# Fitting a three-helix minibinder to a fungal DUF6593 domain

## The target and its site

The target is a DUF6593 domain-containing protein from the fungus Exidia glandulosa, and the sequence used here may be only one domain of it. The binding effects described below are computational predictions, made by scoring modelled interfaces, and neither the structures nor the outcomes were measured.

Target sequence: MDFTLSHNSPYTTQLVGAEVSYDVQSRNLTRHTTIRRDDATIAEIDWHNFKATTVVMDGEEFKLSDFLKGPSSMTMKREFSLNGSTYVWSSHLKSLRLERDGEKIAEFERHTFRKSKLHVSQAAEKILDFVIVTFICVWREETEMTVALSAS

The site combines a helical stretch near the end of the target chain, from Met145 to Ser150, with two loops, His48 to Ala52 and Ser72 to Met74. Arg31, Lys63 and Ser65 lie at its edges. Phe50 offers a large aromatic surface in one loop, Ala148 and Met145 add apolar surface on the helix, and Arg31, Lys51 and Lys63 bring positive charge.

The binder is a 90-residue minibinder with three helices. In the starting model, Leu13, Val14, Leu24 and Ile56 gathered around the target's Phe50, while Val22 and Val25 met Ala148. Polar residues worked around that core. This design was the first reference, and a swap was carried forward only when it was predicted to improve on the reference.

Starting binder sequence: MIDEKFKKKLLKLVQNEDASLVDLVKLYKKELRKQGVSPVLTEEEQELIFEFKDSIRKLSDNGSDSPEDLAKVASKFVKKLEKALKKKKK

A model of the two together, with the target as the first chain:
Amino acid sequence: MDFTLSHNSPYTTQLVGAEVSYDVQSRNLTRHTTIRRDDATIAEIDWHNFKATTVVMDGEEFKLSDFLKGPSSMTMKREFSLNGSTYVWSSHLKSLRLERDGEKIAEFERHTFRKSKLHVSQAAEKILDFVIVTFICVWREETEMTVALSAS
Amino acid sequence: MIDEKFKKKLLKLVQNEDASLVDLVKLYKKELRKQGVSPVLTEEEQELIFEFKDSIRKLSDNGSDSPEDLAKVASKFVKKLEKALKKKKK
Repeated sequence: MDFTLSHNSPYTTQLVGAEVSYDVQSRNLTRHTTIRRDDATIAEIDWHNFKATTVVMDGEEFKLSDFLKGPSSMTMKREFSLNGSTYVWSSHLKSLRLERDGEKIAEFERHTFRKSKLHVSQAAEKILDFVIVTFICVWREETEMTVALSAS
Repeated sequence: MIDEKFKKKLLKLVQNEDASLVDLVKLYKKELRKQGVSPVLTEEEQELIFEFKDSIRKLSDNGSDSPEDLAKVASKFVKKLEKALKKKKK
């Protein structure tokens, strides 16, 4: 499953696929993000830097850190467990990669002069919403750190 | 040496719901300029900032973010920043 991003931004973009599309919109100075699959809201995220970030997904509210875990380092590795498998997002110069038990199942291609792309294996089709939501979370965290380190 | 005024500003910043990593980095870069040191952050300084953000967030996650708990984490952070700053001064 291949998605083309309308904008190279985790705050505001559309992930346009052949059969399904996702919309990412942020408000309140990017502190609140809504993710929709087609016209249906699948996640609401209330972002904080120095407090717990909260997510509402499938009518349940939870702390992002309870689901998407990672070390206190700039390595930007983040993991979640689902149905007995371990999923790990990792950051690379030109990509973000998602691996399930060591097998690559998704890859974000970063581009500057063209639209970026997200490739998701058919093996991840049943958890596609989780792949998209965790992708946006990891990409936003990476973006926030990059912007902060570049501040004057 | 980083003084108590910086630590006070740091504690005020992390208790502000609207504060960002940009605000934290700007606060530290202002301190670097005050000391006559390059405001370009080393990898060590970048890691310390990320570690601090994550430590404060974890206190909130656990409901353990009293002013005393925040001050302890901030004091550890400042001590680590002082070590990194000494390396930058030669």

## Helices 1 and 3 beside the Phe50 loop

Trial 1 took Leu13 to Ala, in helix 1. As for this swap, the binder ended up with far worse predicted binding, so the reference stood. Leu13 had rested against the target's Phe50, and Ala13 hardly reached it. A smaller apolar side chain probably left the aromatic ring less well covered. The side chain of the binder's Ser60 also lost its hydrogen bond to the backbone of Ala52.

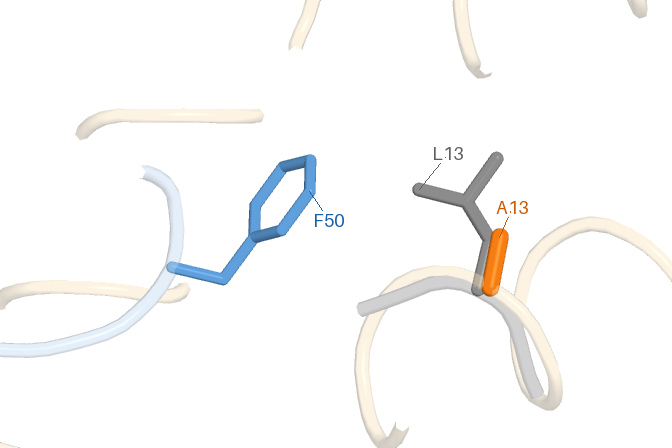
Leu13 to Ala beside the target's Phe50, with the old side chain in gray, the new one in orange and the target residue in blue. The close-ups each come from a single predicted structure, whose polar contacts are dashed; only those that persist from model to model count as bonds in the text.

Trial 2 took Lys53 to Ser, in helix 3. Entry for the Lys53 to Ser variant, predicted verdict: a severely impaired binder, not kept. Lys53 had lain along the target's Asn49 and Phe50, and Ser53 kept only traces of both contacts. Serine is probably too short to replace what the long lysine chain covered. Neighboring Asp54 gained hydrogen bonds with Ser73, but these evidently did not compensate in the prediction.

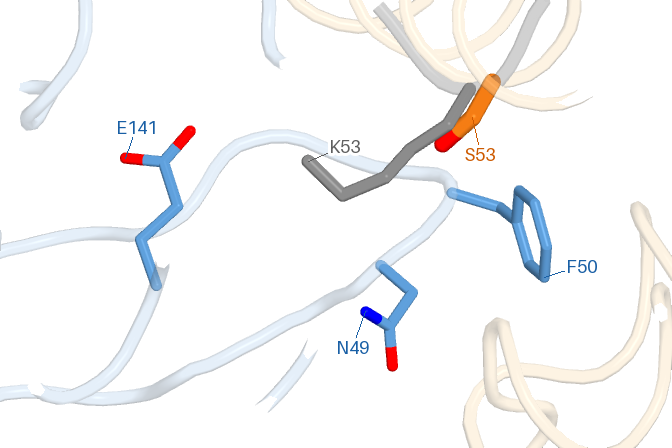
Lys53 to Ser, shown with the target's Asn49, Phe50 and Glu141.

## The outer ends of helices 2 and 3

Trial 3 paired Lys26 to Arg, in helix 2, with Asp61 to Glu, late in helix 3. For binding to the target, the pair was predicted to be beneficial, and both swaps entered the reference. At position 61, the backbone hydrogen bond to Lys63 and the side-chain bond with Ser65 both persisted, while Glu61 added contact with Ala52 and Lys63. Its extra length may explain that reach. Arg26, by contrast, touched Ala151 and Ser152 only lightly, where Lys26 had sat firmly against Ala151. The trial could not say which swap deserved the credit.

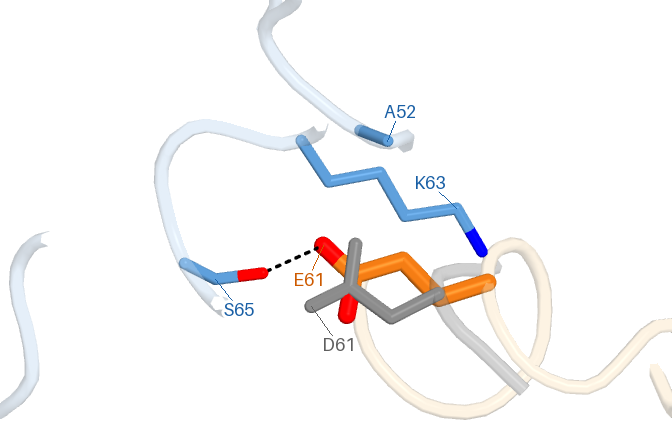
Asp61 to Glu, shown with the target's Ala52, Lys63 and Ser65.

Trial 4 took Lys29 to Tyr, in helix 2. Introduced into the reference, it produced a predicted loss in binding to the target, and it was dropped. The Lys29 side chain had hydrogen-bonded to the backbone of Leu149 and Ala151. Tyr29 rested on Ser152 instead and made neither bond. Losing those polar contacts is a likely reason for the decline.

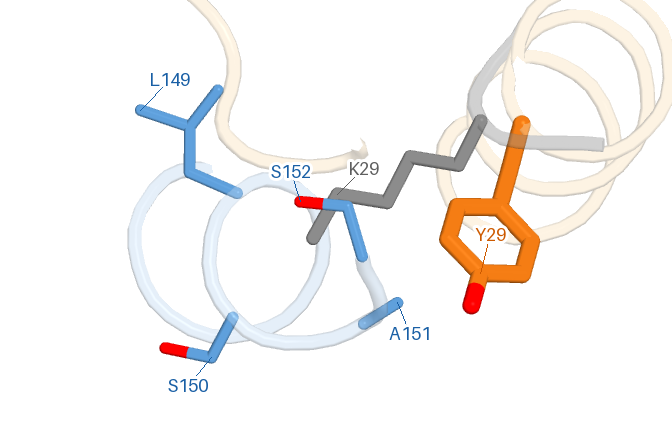
Lys29 to Tyr, shown with the target's Leu149, Ser150, Ala151 and Ser152.

## The loop before helix 2 and the aromatic of helix 3

Trial 5 combined Ala19 to Leu, in the loop before helix 2, Leu41 to Trp, in a second loop, and Glu61 to Ser, in helix 3. Together they were predicted to be strongly unfavorable for binding, and the reference was unchanged. Before the swaps, Ala19 gave a backbone hydrogen bond to Asn49 and touched Phe50, Leu41 grazed Leu149, and Glu61 held Ala52, Lys63 and Ser65. The new model placed the binder too uncertainly for its contacts to be read, so the result cannot be assigned to any one swap.

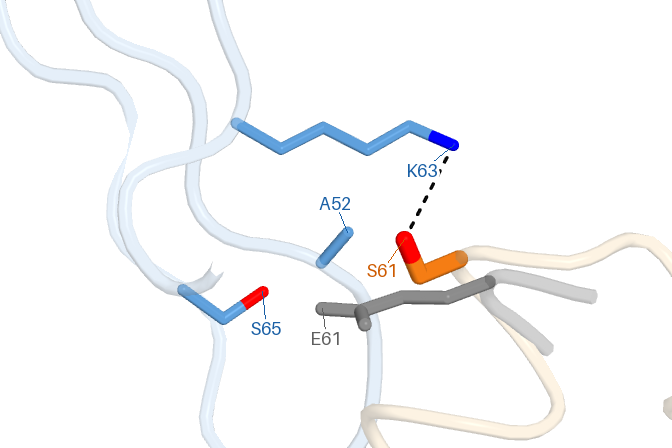
Glu61 to Ser, shown with the target's Ala52, Lys63 and Ser65.

Trial 6 took Phe50 to Trp, in helix 3. Within the binding region of the binder, this swap had a neutral predicted influence on binding to the target, and the reference kept its phenylalanine. The binder's Phe50, not to be confused with the target's, lay against Met74, Met145 and Leu149. Trp50 kept both methionines, gave up Leu149 and reached Ser73, Met76 and Glu141. Either large aromatic seems able to fill this methionine-rich spot.

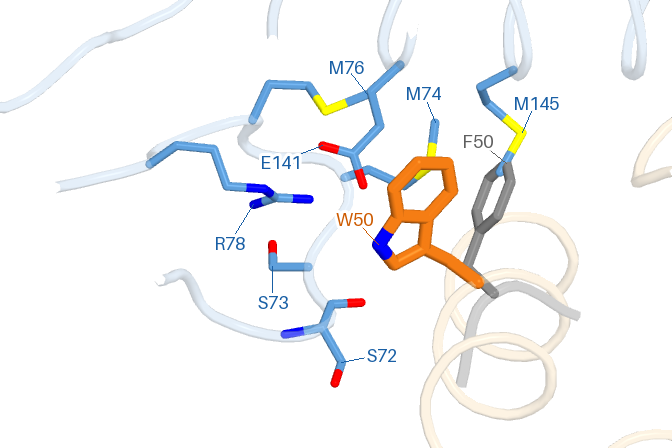
Phe50 to Trp, shown with the target's Ser72, Ser73, Met74, Met76, Arg78, Glu141 and Met145.

## Helices 2 and 3 across the loops

Trial 7 took Leu24 to Ala, in helix 2. As for this swap, the binder ended up with worse predicted binding, and Leu24 stayed. It had covered part of the target's Phe50, whereas Ala24 made only slight contact. As at position 13, trimming an apolar side chain probably uncovered some of the ring. A new backbone hydrogen bond from Leu21 to Asn49 did not rescue the prediction.

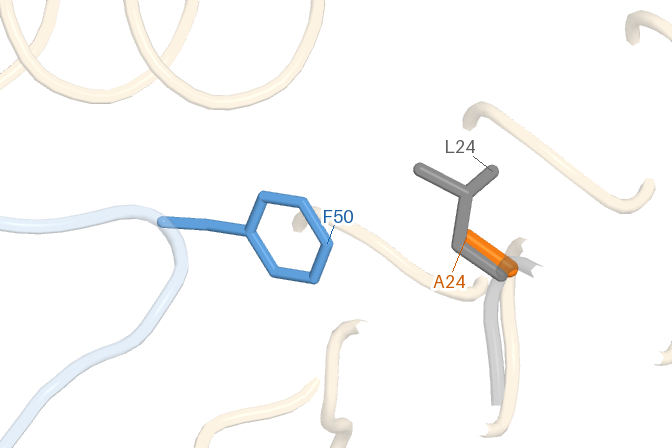
Leu24 to Ala, shown with the target's Phe50.

Trial 8 combined Glu51 to Gln, Lys53 to His and Arg57 to Ile, all in helix 3. Entry for this triple variant, predicted verdict: an impaired binder, not kept. Gln51 lost a faint contact with Ser72. His53 still touched Phe50, and its side chain hydrogen-bonded to the backbone of Asn49. Ile57 lay against Phe50 and Lys51 but lost Arg57's hydrogen bond with Ser65, as an apolar side chain must. That loss may have contributed, though the three effects cannot be separated.

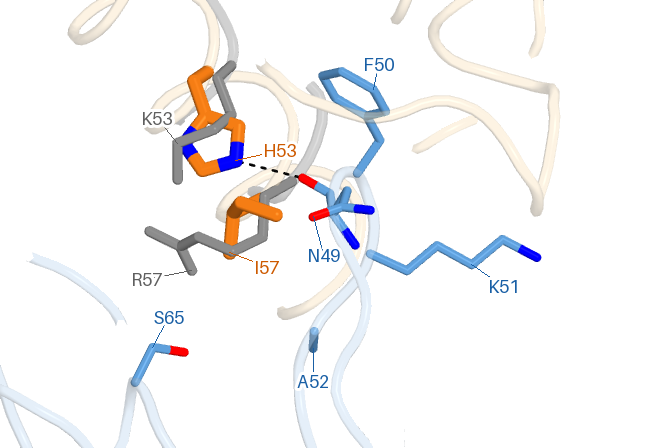
Arg57 to Ile and Lys53 to His, shown with the target's Asn49, Phe50, Lys51, Ala52 and Ser65.

Trial 9 took Glu61 back to Asp, leaving Arg26 in place. For binding to the target, this was predicted to be harmful, so Glu61 remained. Asp61 kept its hydrogen bonds to Lys63 and Ser65 and its contact with Lys63, but no longer reached Ala52. The charge is the same and the side chain shorter, so length is the likely difference. This trial isolated position 61 and favored glutamate there.

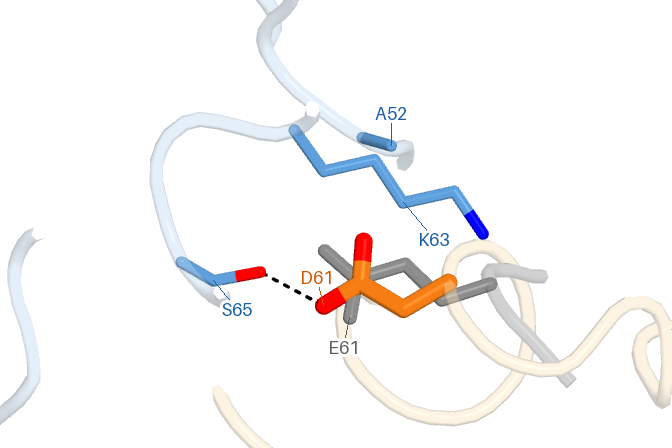
Glu61 to Asp, shown with the target's Ala52, Lys63 and Ser65.

## Lys29, the 17 to 20 loop and the middle of helix 2

Trial 10 took Lys29 to Phe. Introduced into the reference, it produced a predicted loss in binding to the target, and Lys29 was retained. Phe29 leaned on Ala151 and Ser152 but could not replace lysine's side-chain hydrogen bonds to the backbone of Leu149 and Ala151. This matches the tyrosine result: aromatic contact here did not make up for the missing polar ones.

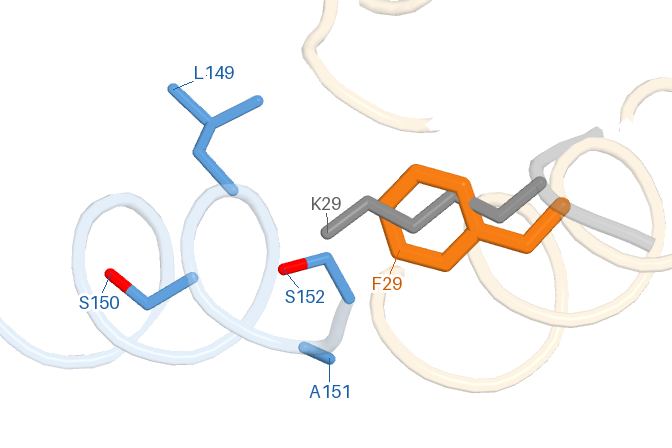
Lys29 to Phe, shown with the target's Leu149, Ser150, Ala151 and Ser152.

Trial 11 paired Glu17 to Asp with Ser20 to Asp, both in the loop before helix 2. The pair was predicted to be unfavorable for binding and was not adopted. Glu17 had only brushed His48 and Lys51, and Asp17 kept just the latter. Residue 20 stayed at the margin of Asn49 and Phe50 either way. Nearby Ala19 lost its contact with Phe50, but these small changes do not clearly explain the result.

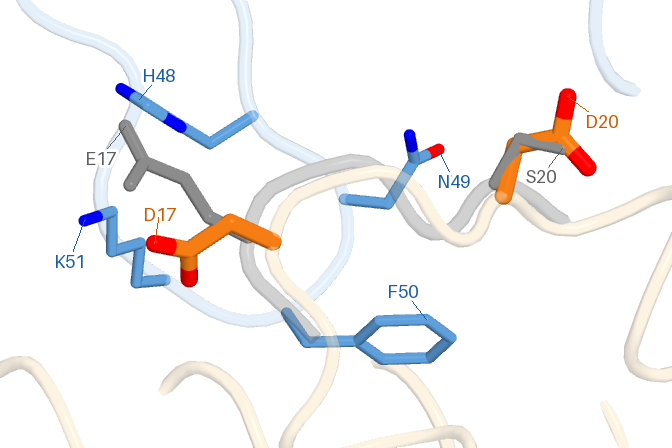
Glu17 to Asp and Ser20 to Asp, shown with the target's His48, Asn49, Phe50 and Lys51.

Trial 12 combined Val22 to Phe, in helix 2, with Glu51 to Asn and Ile56 to Tyr, in helix 3. Within the binding region of the binder, the three together were predicted to disfavor binding to the target, and none was kept. Phe22 held Val147 and Ala148 and added Ala151, Asn51 gained contact with Ser72, and Tyr56 stayed on Phe50. Leu13, however, lost its contact with Phe50. More contact at the swapped positions did not bring a better prediction, and the contacts do not show why.

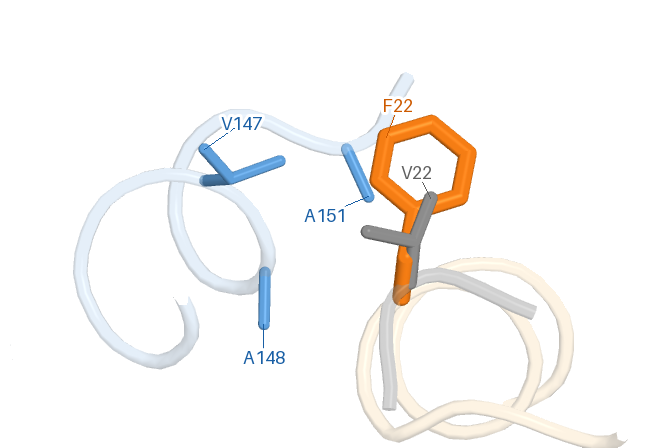
Val22 to Phe, shown with the target's Val147, Ala148 and Ala151.

## The start of helix 2 and the loop leading into it

Trial 13 took Leu21 to Glu, at the start of helix 2. As for this swap, the binder ended up with far worse predicted binding, and Leu21 stayed. The leucine had covered Ala148. Glu21 lost that apolar contact and placed its negative charge near the target's Glu144, so repulsion between like charges is a plausible cause.

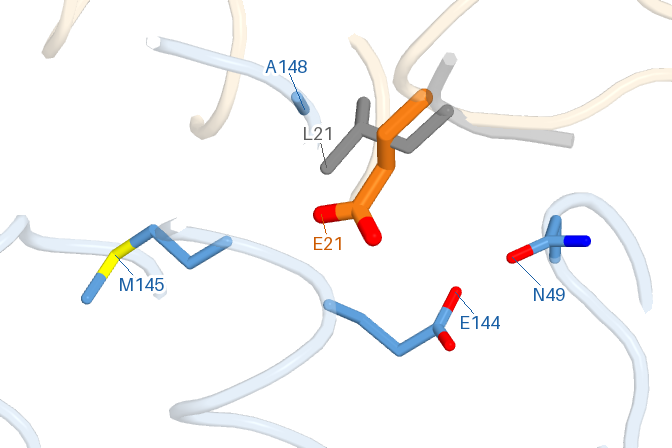
Leu21 to Glu, shown with the target's Asn49, Glu144, Met145 and Ala148.

Trial 14 took Ala19 to Gly. Entry for the Ala19 to Gly variant, predicted verdict: an improved binder, and Gly19 joined the reference. The backbone hydrogen bond to Asn49 survived, while the methyl group's contact with Phe50 disappeared. Other contacts were lost too, including Leu13 with Phe50 and Arg57 with Ser65. The listed contacts therefore do not explain the gain.

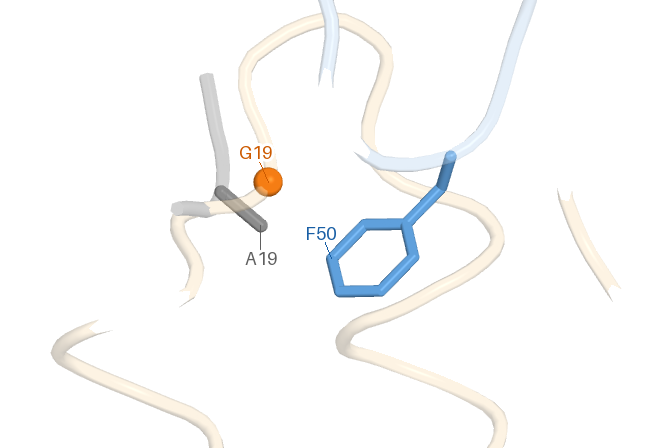
Ala19 to Gly, shown with the target's Phe50.

Trial 15 combined Glu17 to Pro and Asp18 to Asn, in the loop, with Leu21 to Val, in helix 2. For binding to the target, the set was predicted to be beneficial, and all three swaps were carried forward. Pro17 kept the backbone hydrogen bond to His48 but lost Glu17's salt bridge with Lys51. Asn18 stayed against Arg31 without aspartate's charge. Val21 still met Ala148, and added contact with Asn49 and a backbone hydrogen bond to it, while Gly19 lost its own. The new Asn49 contacts may have helped, but no single swap can be credited.

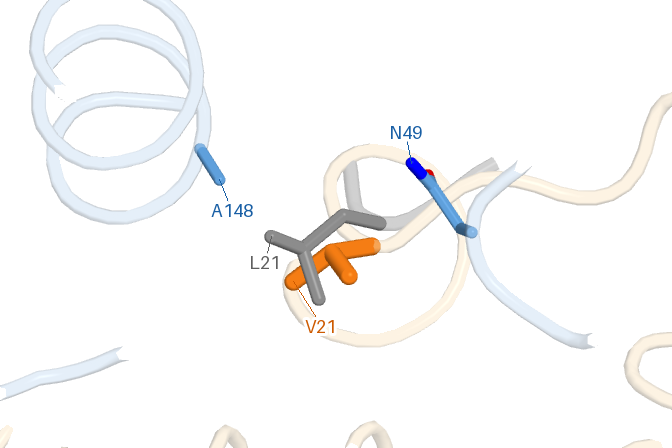
Leu21 to Val, shown with the target's Asn49 and Ala148.

The design from trial 15 was the overall best, with predicted binding far better than that of the start. It carried Pro17, Asn18, Gly19, Val21, Arg26 and Glu61.

Sequence of the overall best design: MIDEKFKKKLLKLVQNPNGSVVDLVRLYKKELRKQGVSPVLTEEEQELIFEFKDSIRKLSENGSDSPEDLAKVASKFVKKLEKALKKKKK

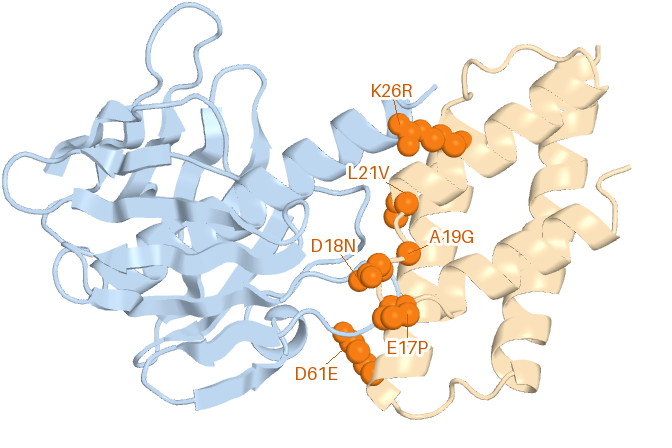
The whole final complex, with the target in pale blue, the binder in pale orange and the side chains that differ from the start as orange spheres.

## What this target wants from a binder

The predictions favor an apolar core facing the target's Phe50 and Ala148. Leucine was preferred to alanine at positions 13 and 24, even though neither leucine kept a clear contact with Phe50 in the best model. Position 21 should stay apolar, since glutamate near Glu144 fared far worse; valine did well there, but only alongside two other swaps. Position 50 wants a large aromatic, with phenylalanine and tryptophan about equal.

Around that core, length and polarity matter. Lys29 was preferred to both aromatics tried, probably for its side-chain hydrogen bonds to the target's backbone. Lys53 was far better than serine, and histidine was tested only in a losing combination. Glu61 was preferred to aspartate, which fell short of Ala52. Arg57 is worth keeping beside Lys51, although its replacement was never tested alone.

In the loop, glycine at position 19 was favored over alanine for reasons the contacts leave open. Pro17 and Asn18 belong to a successful set, and their separate value is unknown, as is that of Arg26. The predictions advise against shortening the side chains that cover Phe50, putting an acid near Glu144, or trading Lys29 for an aromatic. They also warn against counting contacts alone: the bulkier set at positions 22, 51 and 56 touched more at those positions and still fared worse.